Substitutions in a minibinder against flagellar protein FlgN

The target was flagellar protein FlgN from Pseudomonadota.

Target sequence: MTQAVQLVTSVIESCEKFTTLLLEENEALKDRRIPEVEEKLKEKRHLAAKVEKLLSTLKISFAQVKADQTATEKLPELTTVVNNYQKAARKNTVLLQAAHTATNDFINLVRSAVESKKPKVQTYGETGSMRQTENTTKLIDKDI

Starting binder sequence: SEEEVEKKEKKEIKKGAKEEKGDFLADPFEILAEVMKEEGATELNEKIAEKAIARVKKIKGLVSELWEGSKKNVKAGRQMLFLLAQ

In silico complex, binder last:
Amino acid sequence: MTQAVQLVTSVIESCEKFTTLLLEENEALKDRRIPEVEEKLKEKRHLAAKVEKLLSTLKISFAQVKADQTATEKLPELTTVVNNYQKAARKNTVLLQAAHTATNDFINLVRSAVESKKPKVQTYGETGSMRQTENTTKLIDKDI
Amino acid sequence: SEEEVEKKEKKEIKKGAKEEKGDFLADPFEILAEVMKEEGATELNEKIAEKAIARVKKIKGLVSELWEGSKKNVKAGRQMLFLLAQ
């Protein structure tokens, strides 16, 4: 009814909805179901923006919330909801960081494998002295 | 303090991501094998590598945006918990 009660209720509802989306995304990430992850992106952006705005408002209005008995009675529920949200959000970052690193490592690995198969370019022995350089190196490097 | 909790949280995320990375790496060889089968190739070459990398780069773009956003989401939750603890 009051603005304070409406604010706390909105934070609870938005965090619950975001937690559900994050849990679904986390399962899709674990199974590498990337099309499902991409399908959720628009809703994820919307919920993230909404939670950020609600947090800013909650910070500004927290004294008003503490002064409202009905809103204050909801704060234990809000704490439980935010803890559940935080667990899902932390797991989401873990999975996304792992995926980010893995895609980079794959790209680097494949590039390195292709480069190791290419003949080396030997165009800079300007006087054609490549054979002399190799022989000199072999004669010098007999001891370890 | 909130700074100490943030530092511990980042360390835990980094550790968890190391543990999960192996599961994500298992599929890159499947992508490579699929590209090789589609092209009728028996060996890795520059054409196969470029196609496999292009496929993975689409995933990387999506994951990079999501990863950056996920850090903001964790920060928001942490800030909310500190507010509620007052």

All structures and binding effects described here were predicted by computation, and none was measured experimentally.

The first variant changed binder Leu44 to Ile and Ala49 to Glu, and was predicted to bind more weakly than the starting design. Glu49 formed a salt bridge with target Lys118, but Ile44, in the loop between the binder's helices, lost the backbone hydrogen bond to target Lys117. Farther away, binder Lys21 lost its salt bridge to target Asp105. These losses may have outweighed the new charge pair, and neither substitution was kept.

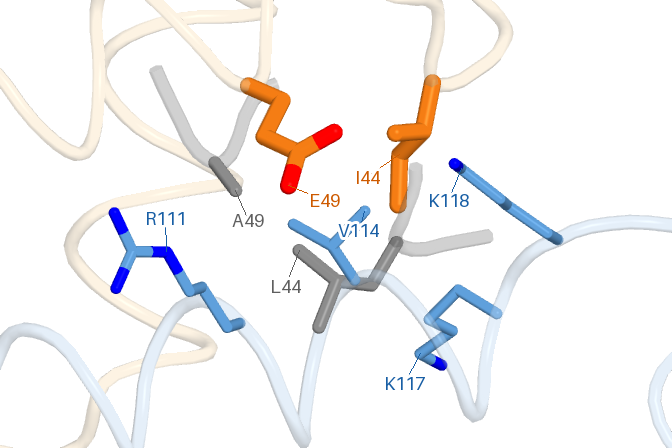
Leu44 to Ile and Ala49 to Glu, with the old binder overlaid on the new pose, old side chains gray, new ones orange, and target Arg111, Val114, Lys117 and Lys118 blue. In every panel, a dashed line is a polar contact in that particular model; some don't hold up in repeat predictions, and the text doesn't count them.

Changing binder Ala17 to Ser and Leu62 to His left computed binding about the same. Ser17 added a hydrogen bond to target Gln97, and His62 one to target Glu38, while binder Asp23 and Phe24 lost touch with target Arg32. Polar groups must shed water to pair up, which may have limited the gain. The pair was set aside.

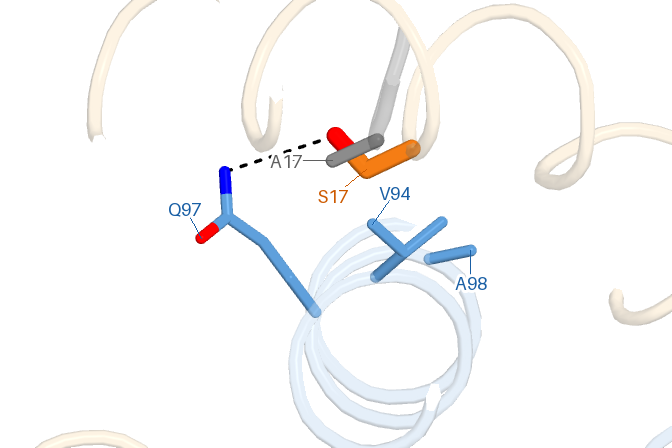
Ala17 to Ser, beside target Val94, Gln97 and Ala98.

With binder Asn45 to Gly, computed binding went down. This loop residue had only grazed target Val114, but its neighbours were affected: Leu44 left Val114, and Glu46 lost its salt bridge to target Lys118. Glycine's flexibility may have loosened the loop.

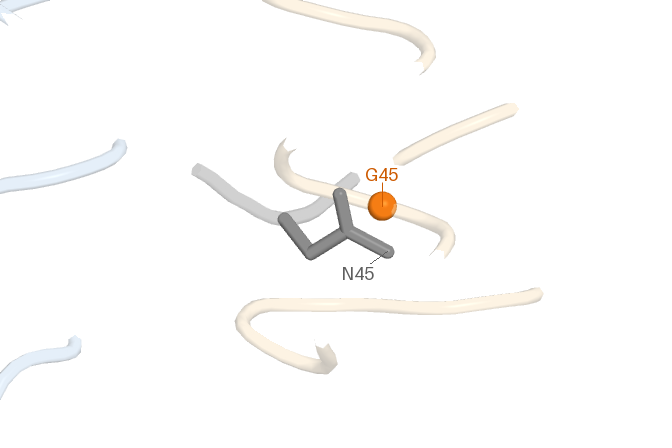
Asn45 to Gly, with no target residue near enough to draw.

A variant combining binder Phe24 to Val and Leu66 to Phe scored level with the starting design and was not kept. In the first helix, Val24 retained target Ala98 and Ala99 but no longer reached Leu29 or Arg32. In the second, Phe66 kept the leucine's contacts and added target Glu25 and Val37. A loss at one site may have cancelled a gain at the other.

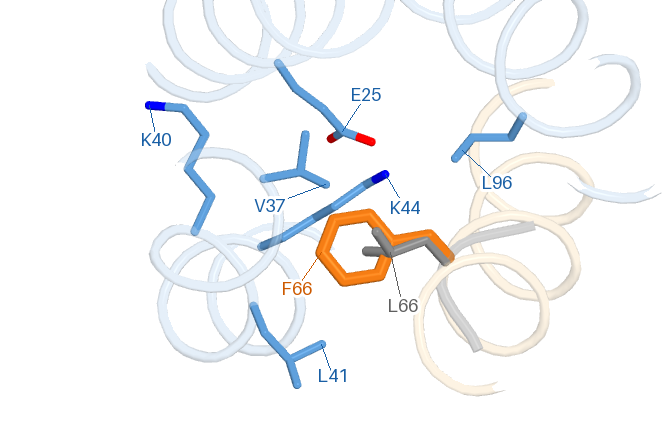
Leu66 to Phe, among target Glu25, Val37, Leu41, Lys44 and Leu96.

Binder Ala49 to Trp with Leu81 to Val was expected to hurt binding. Trp49 lay against target Val110 instead of Val114, and binder Leu44 and Glu46 also came off Val114. The shorter Val81 only brushed target Val82 and Gln86, where leucine had packed. Either crowding near the loop or thinner packing at position 81 could have been responsible.

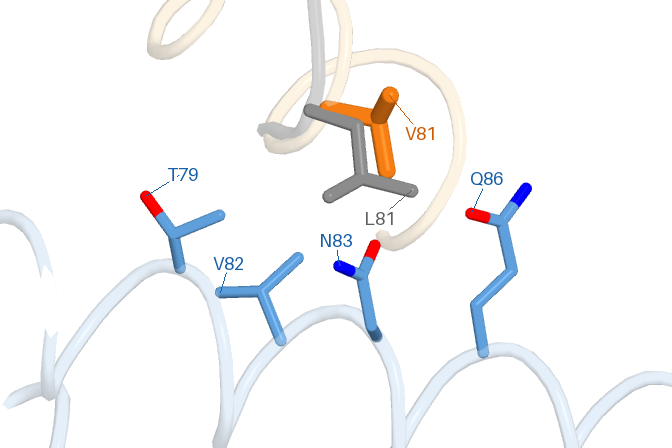
Leu81 to Val, near target Thr79, Val82, Asn83 and Gln86.

The variant with binder Lys60 to Phe and Leu81 to Lys was predicted to bind more tightly. Phe60 gave up lysine's hydrogen bond to target Asn104 and spread its ring over His100, Thr103 and Asn104. Lys81 traded packing on target Val82 for a hydrogen bond to Gln86, while binder Leu84 picked up Val82. Both the broader packing and the polar match could have contributed. This variant became the running best, with both substitutions carried forward.

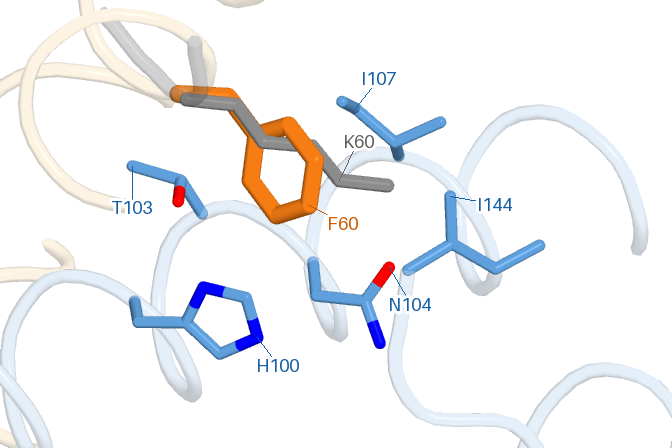
Lys60 to Phe, with target His100, Thr103, Asn104 and Ile107.

Binder Phe24 to Tyr scored below the new running best. The ring still met target Leu29, Ala98 and Ala99 but lost Leu95. The added hydroxyl may have sat poorly in this largely nonpolar patch.

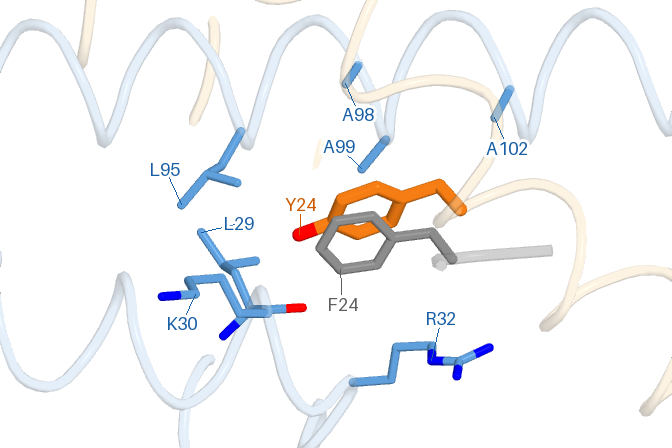
Phe24 to Tyr, amid target Leu29, Arg32, Leu95, Ala98 and Ala99.

Changing binder Phe24 to Leu lowered computed binding. Leucine kept target Ala98 and Ala99 but reached neither Leu29 nor Leu95, suggesting that phenylalanine spanned the patch better. The earlier valine had also lost reach, though its cost may have been masked by the accompanying Phe66.

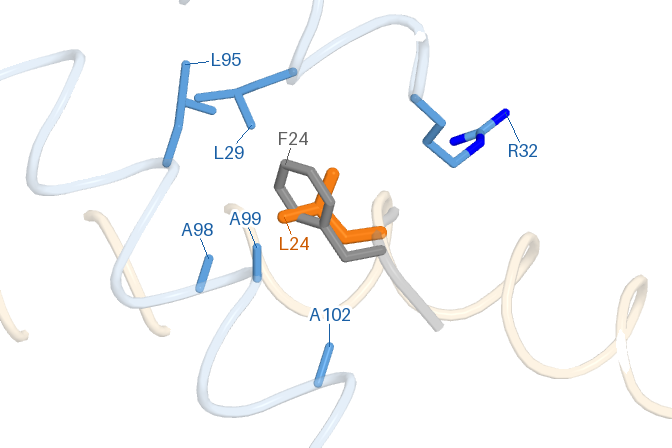
Phe24 to Leu, amid target Leu29, Leu95, Ala98 and Ala99.

Binder Ile48 to Thr made no appreciable difference to predicted binding. Neither side chain made lasting contact with the target from this spot in the second helix, and packing elsewhere showed both gains and losses. Ile48 stayed.

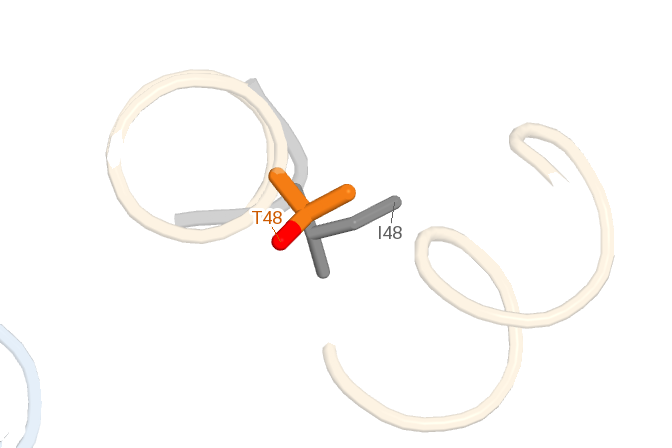
Ile48 to Thr, with no target residue within drawing distance.

With binder Val74 to Met, the design was predicted to bind more weakly. Methionine kept valine's packing against target Ala89 and Arg90 and added Thr93, and binder Trp67 gained a hydrogen bond to target Gln97. The contacts did not explain the decline.

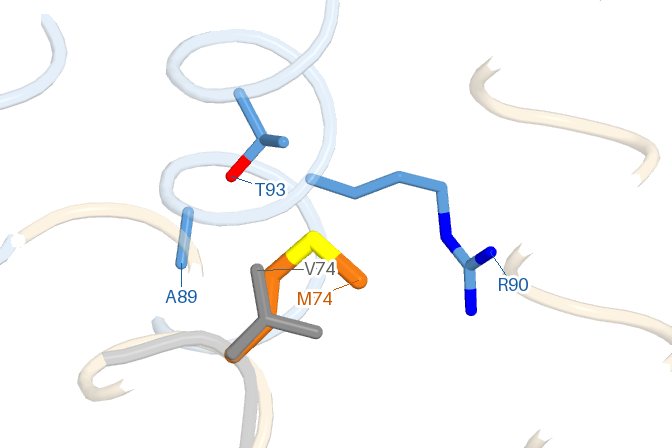
Val74 to Met, against target Ala89, Arg90 and Thr93.

With binder Pro28 to Asn, computed binding went up. Asn28 kept proline's contact with target Phe106 and added a hydrogen bond to the backbone of target Ala102, while nearby binder Leu25 also settled onto Phe106. Asparagine can donate hydrogen bonds, which proline cannot, and removing proline may also have eased strain in the first helix. Asn28 joined Phe60 and Lys81 in the running best.

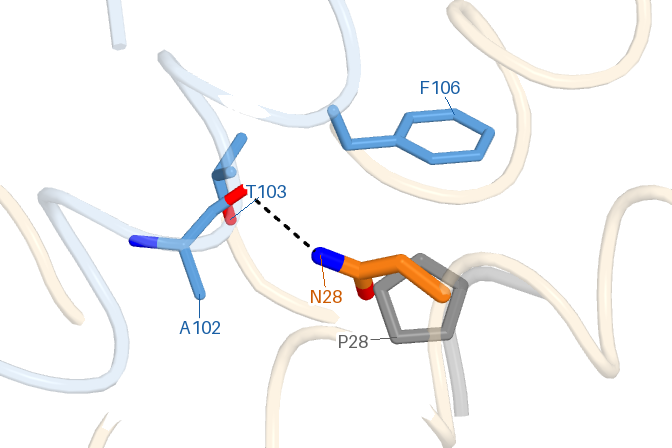
Pro28 to Asn, beside target Ala102, Thr103 and Phe106.

The substitution of binder Ser70 to Trp scored below the running best. Serine had sat against target Thr93 and hydrogen bonded to it. Tryptophan left Thr93 for target Leu41, Lys44, Arg45, Ala48 and Leu96, and binder Trp67 lost its hydrogen bond to target Gln97. Despite its wide reach, the bulky ring probably disturbed a close fit between helices.

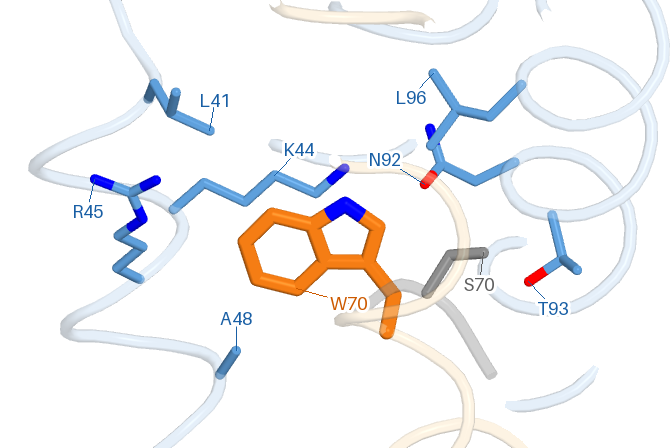
Ser70 to Trp, among target Leu41, Lys44, Arg45, Ala48, Thr93 and Leu96.

Predicted binding held steady when binder Glu20 was changed to Gln. The neutral amide lost the salt bridge to target Lys91 but still rested on Leu95, so that charge pair appeared to contribute little. The running best was unchanged.

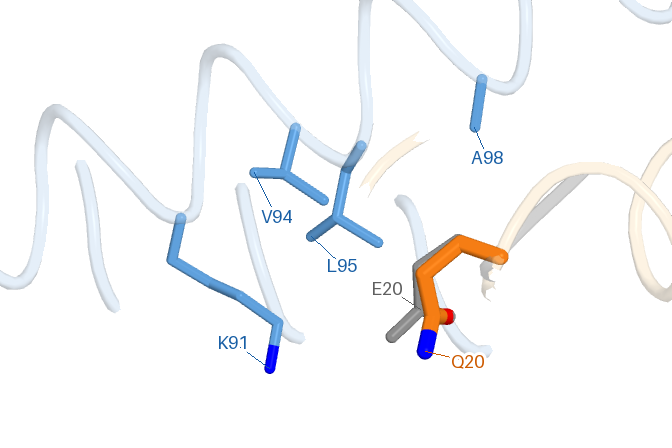
Glu20 to Gln, near target Lys91, Val94, Leu95 and Ala98.

Binder Trp67 to Tyr was expected neither to help nor to hurt. Tyrosine preserved the packing against target Leu96, Gln97 and His100 and the hydrogen bond to Gln97, and also touched Thr93. The smaller polar aromatic seemed to do the same job, but was not adopted.

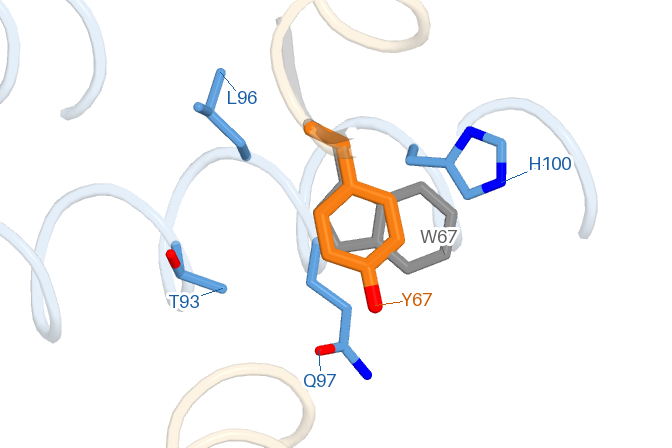
Trp67 to Tyr, against target Thr93, Leu96, Gln97 and His100.

Together, binder Glu9 to Leu and Ile59 to Val scored about even with the running best and were not kept. Leu9 still lay along target Arg90 but could not form glutamate's salt bridge. Position 59 only skimmed target Ile34 with either side chain. Binder Asp23 gained a salt bridge to target Arg32, which may have offset the loss.

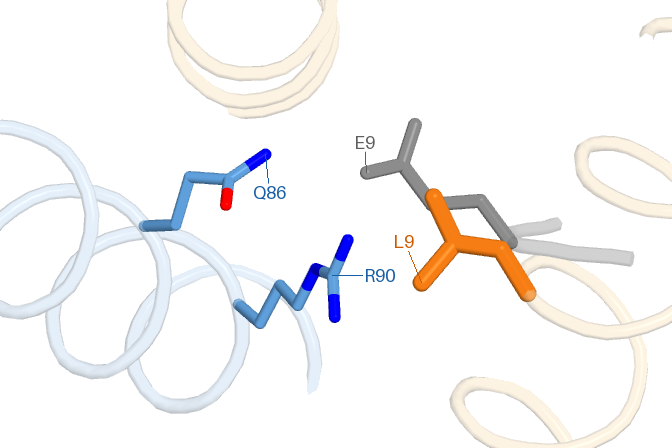
Glu9 to Leu, beside target Gln86 and Arg90.

Changing binder Glu43 to Ala and Glu50 to Ile had little effect on computed binding. Loop position 43 remained at the fringe of target Lys117, and Ile50 gave up the salt bridge to target Arg111 without finding another partner. That bridge appeared dispensable, although the running best retained both glutamates.

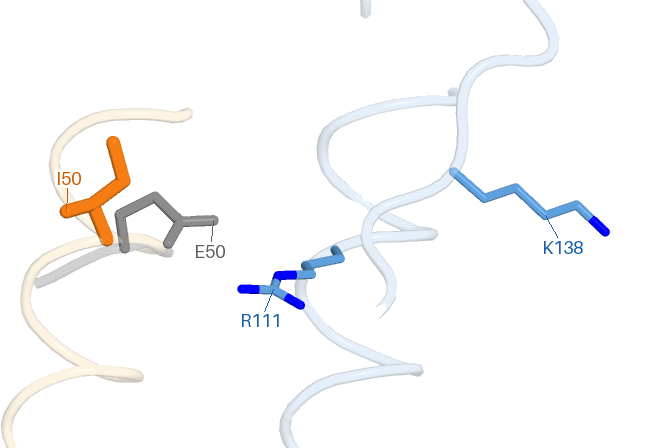
Glu50 to Ile, with target Arg111 and Lys138.

Binder Gln79 to Ile was predicted to bind about as tightly as the running best. Near the end of the second helix, isoleucine lost the hydrogen bond to target Lys59 but packed against both Lys59 and Leu55. The added nonpolar contact may have balanced the lost bond, and Gln79 stayed.

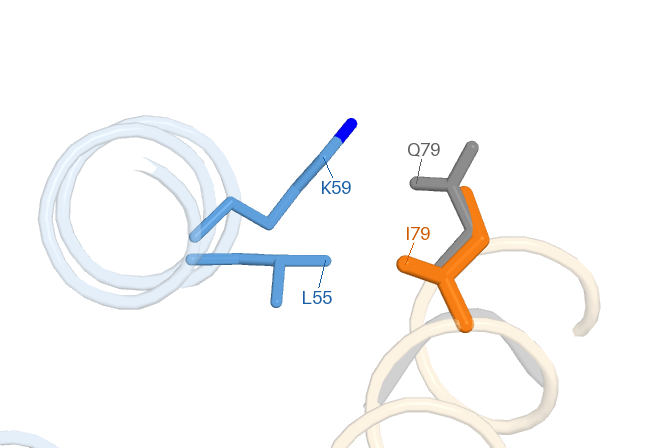
Gln79 to Ile, next to target Leu55 and Lys59.

With binder Leu25 to Ala and Gln79 to Glu, computed binding hardly moved. Ala25 lost target Asp105 and Phe106 and only just reached Ala102, whereas Glu79 replaced the hydrogen bond to target Lys59 with a salt bridge. The effects may have cancelled, or both may have been small. Neither substitution was carried forward.

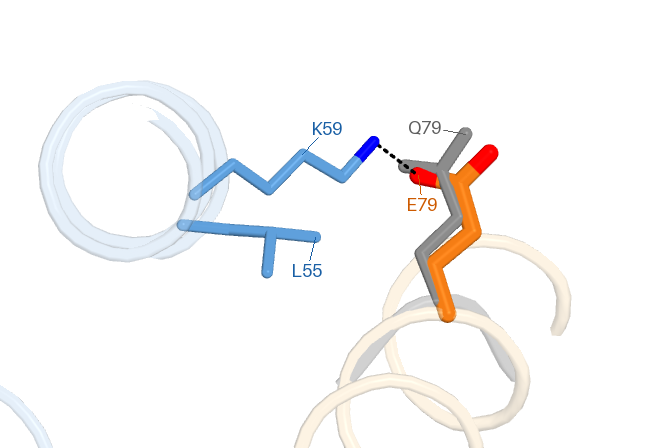
Gln79 to Glu, next to target Leu55 and Lys59.

Binder Trp67 to Tyr with Ser70 to Ala scored on a par with the running best and did not replace it. Tyr67 kept the hydrogen bond to target Gln97, though it left His100. Ala70 lost the hydroxyl's bond to target Thr93 but preserved the packing and backbone hydrogen bond there. Set beside the tryptophan result, this suggested that small size mattered more than the hydroxyl at position 70.

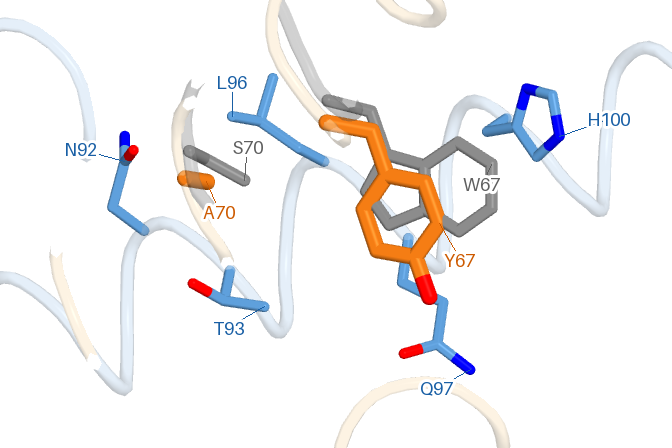
Trp67 to Tyr and Ser70 to Ala, with target Asn92, Thr93, Leu96, Gln97 and His100.

The best design overall carried Pro28 to Asn, Lys60 to Phe and Leu81 to Lys. It was predicted to bind more tightly than the starting design, with a confidently modelled interface.

Final binder sequence: SEEEVEKKEKKEIKKGAKEEKGDFLADNFEILAEVMKEEGATELNEKIAEKAIARVKKIFGLVSELWEGSKKNVKAGRQMKFLLAQ

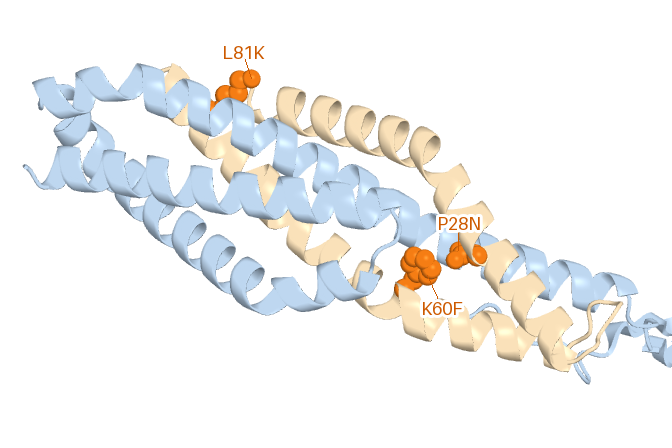
The final complex, with the target pale blue, the binder pale orange and the side chains that differ from the start as orange spheres.

The predictions favored a binder that laid nonpolar side chains along the helices of FlgN. Binder Phe24 covered target Leu29, Ala98 and Ala99, binder Leu25, Phe29, Leu32 and Val56 gathered around target Phe106, and binder Val63, Leu66 and Trp67 met target Leu96. At the far end, binder Met80, Leu83 and Leu84 covered the patch around target Leu55, Phe62 and Val82. Many of these positions were never varied, so their importance was inferred from contacts alone.

Among the binder positions tested, the predictions favored phenylalanine at 24, asparagine at 28 to bond with the target backbone, tryptophan or tyrosine at 67, a small residue at 70 and valine over methionine at 74. Phe60 and Lys81 were supported only as a pair, and in the final model Phe60 lay against target Ile34 while Lys81 had no steady contact. The salt bridges from binder positions 9, 20 and 50 appeared expendable, and position 79 tolerated varied chemistry. The predictions argued against tyrosine or leucine at 24, glycine at 45, tryptophan at 70 and, less certainly because they came with other substitutions, larger residues at 49 beside the loop.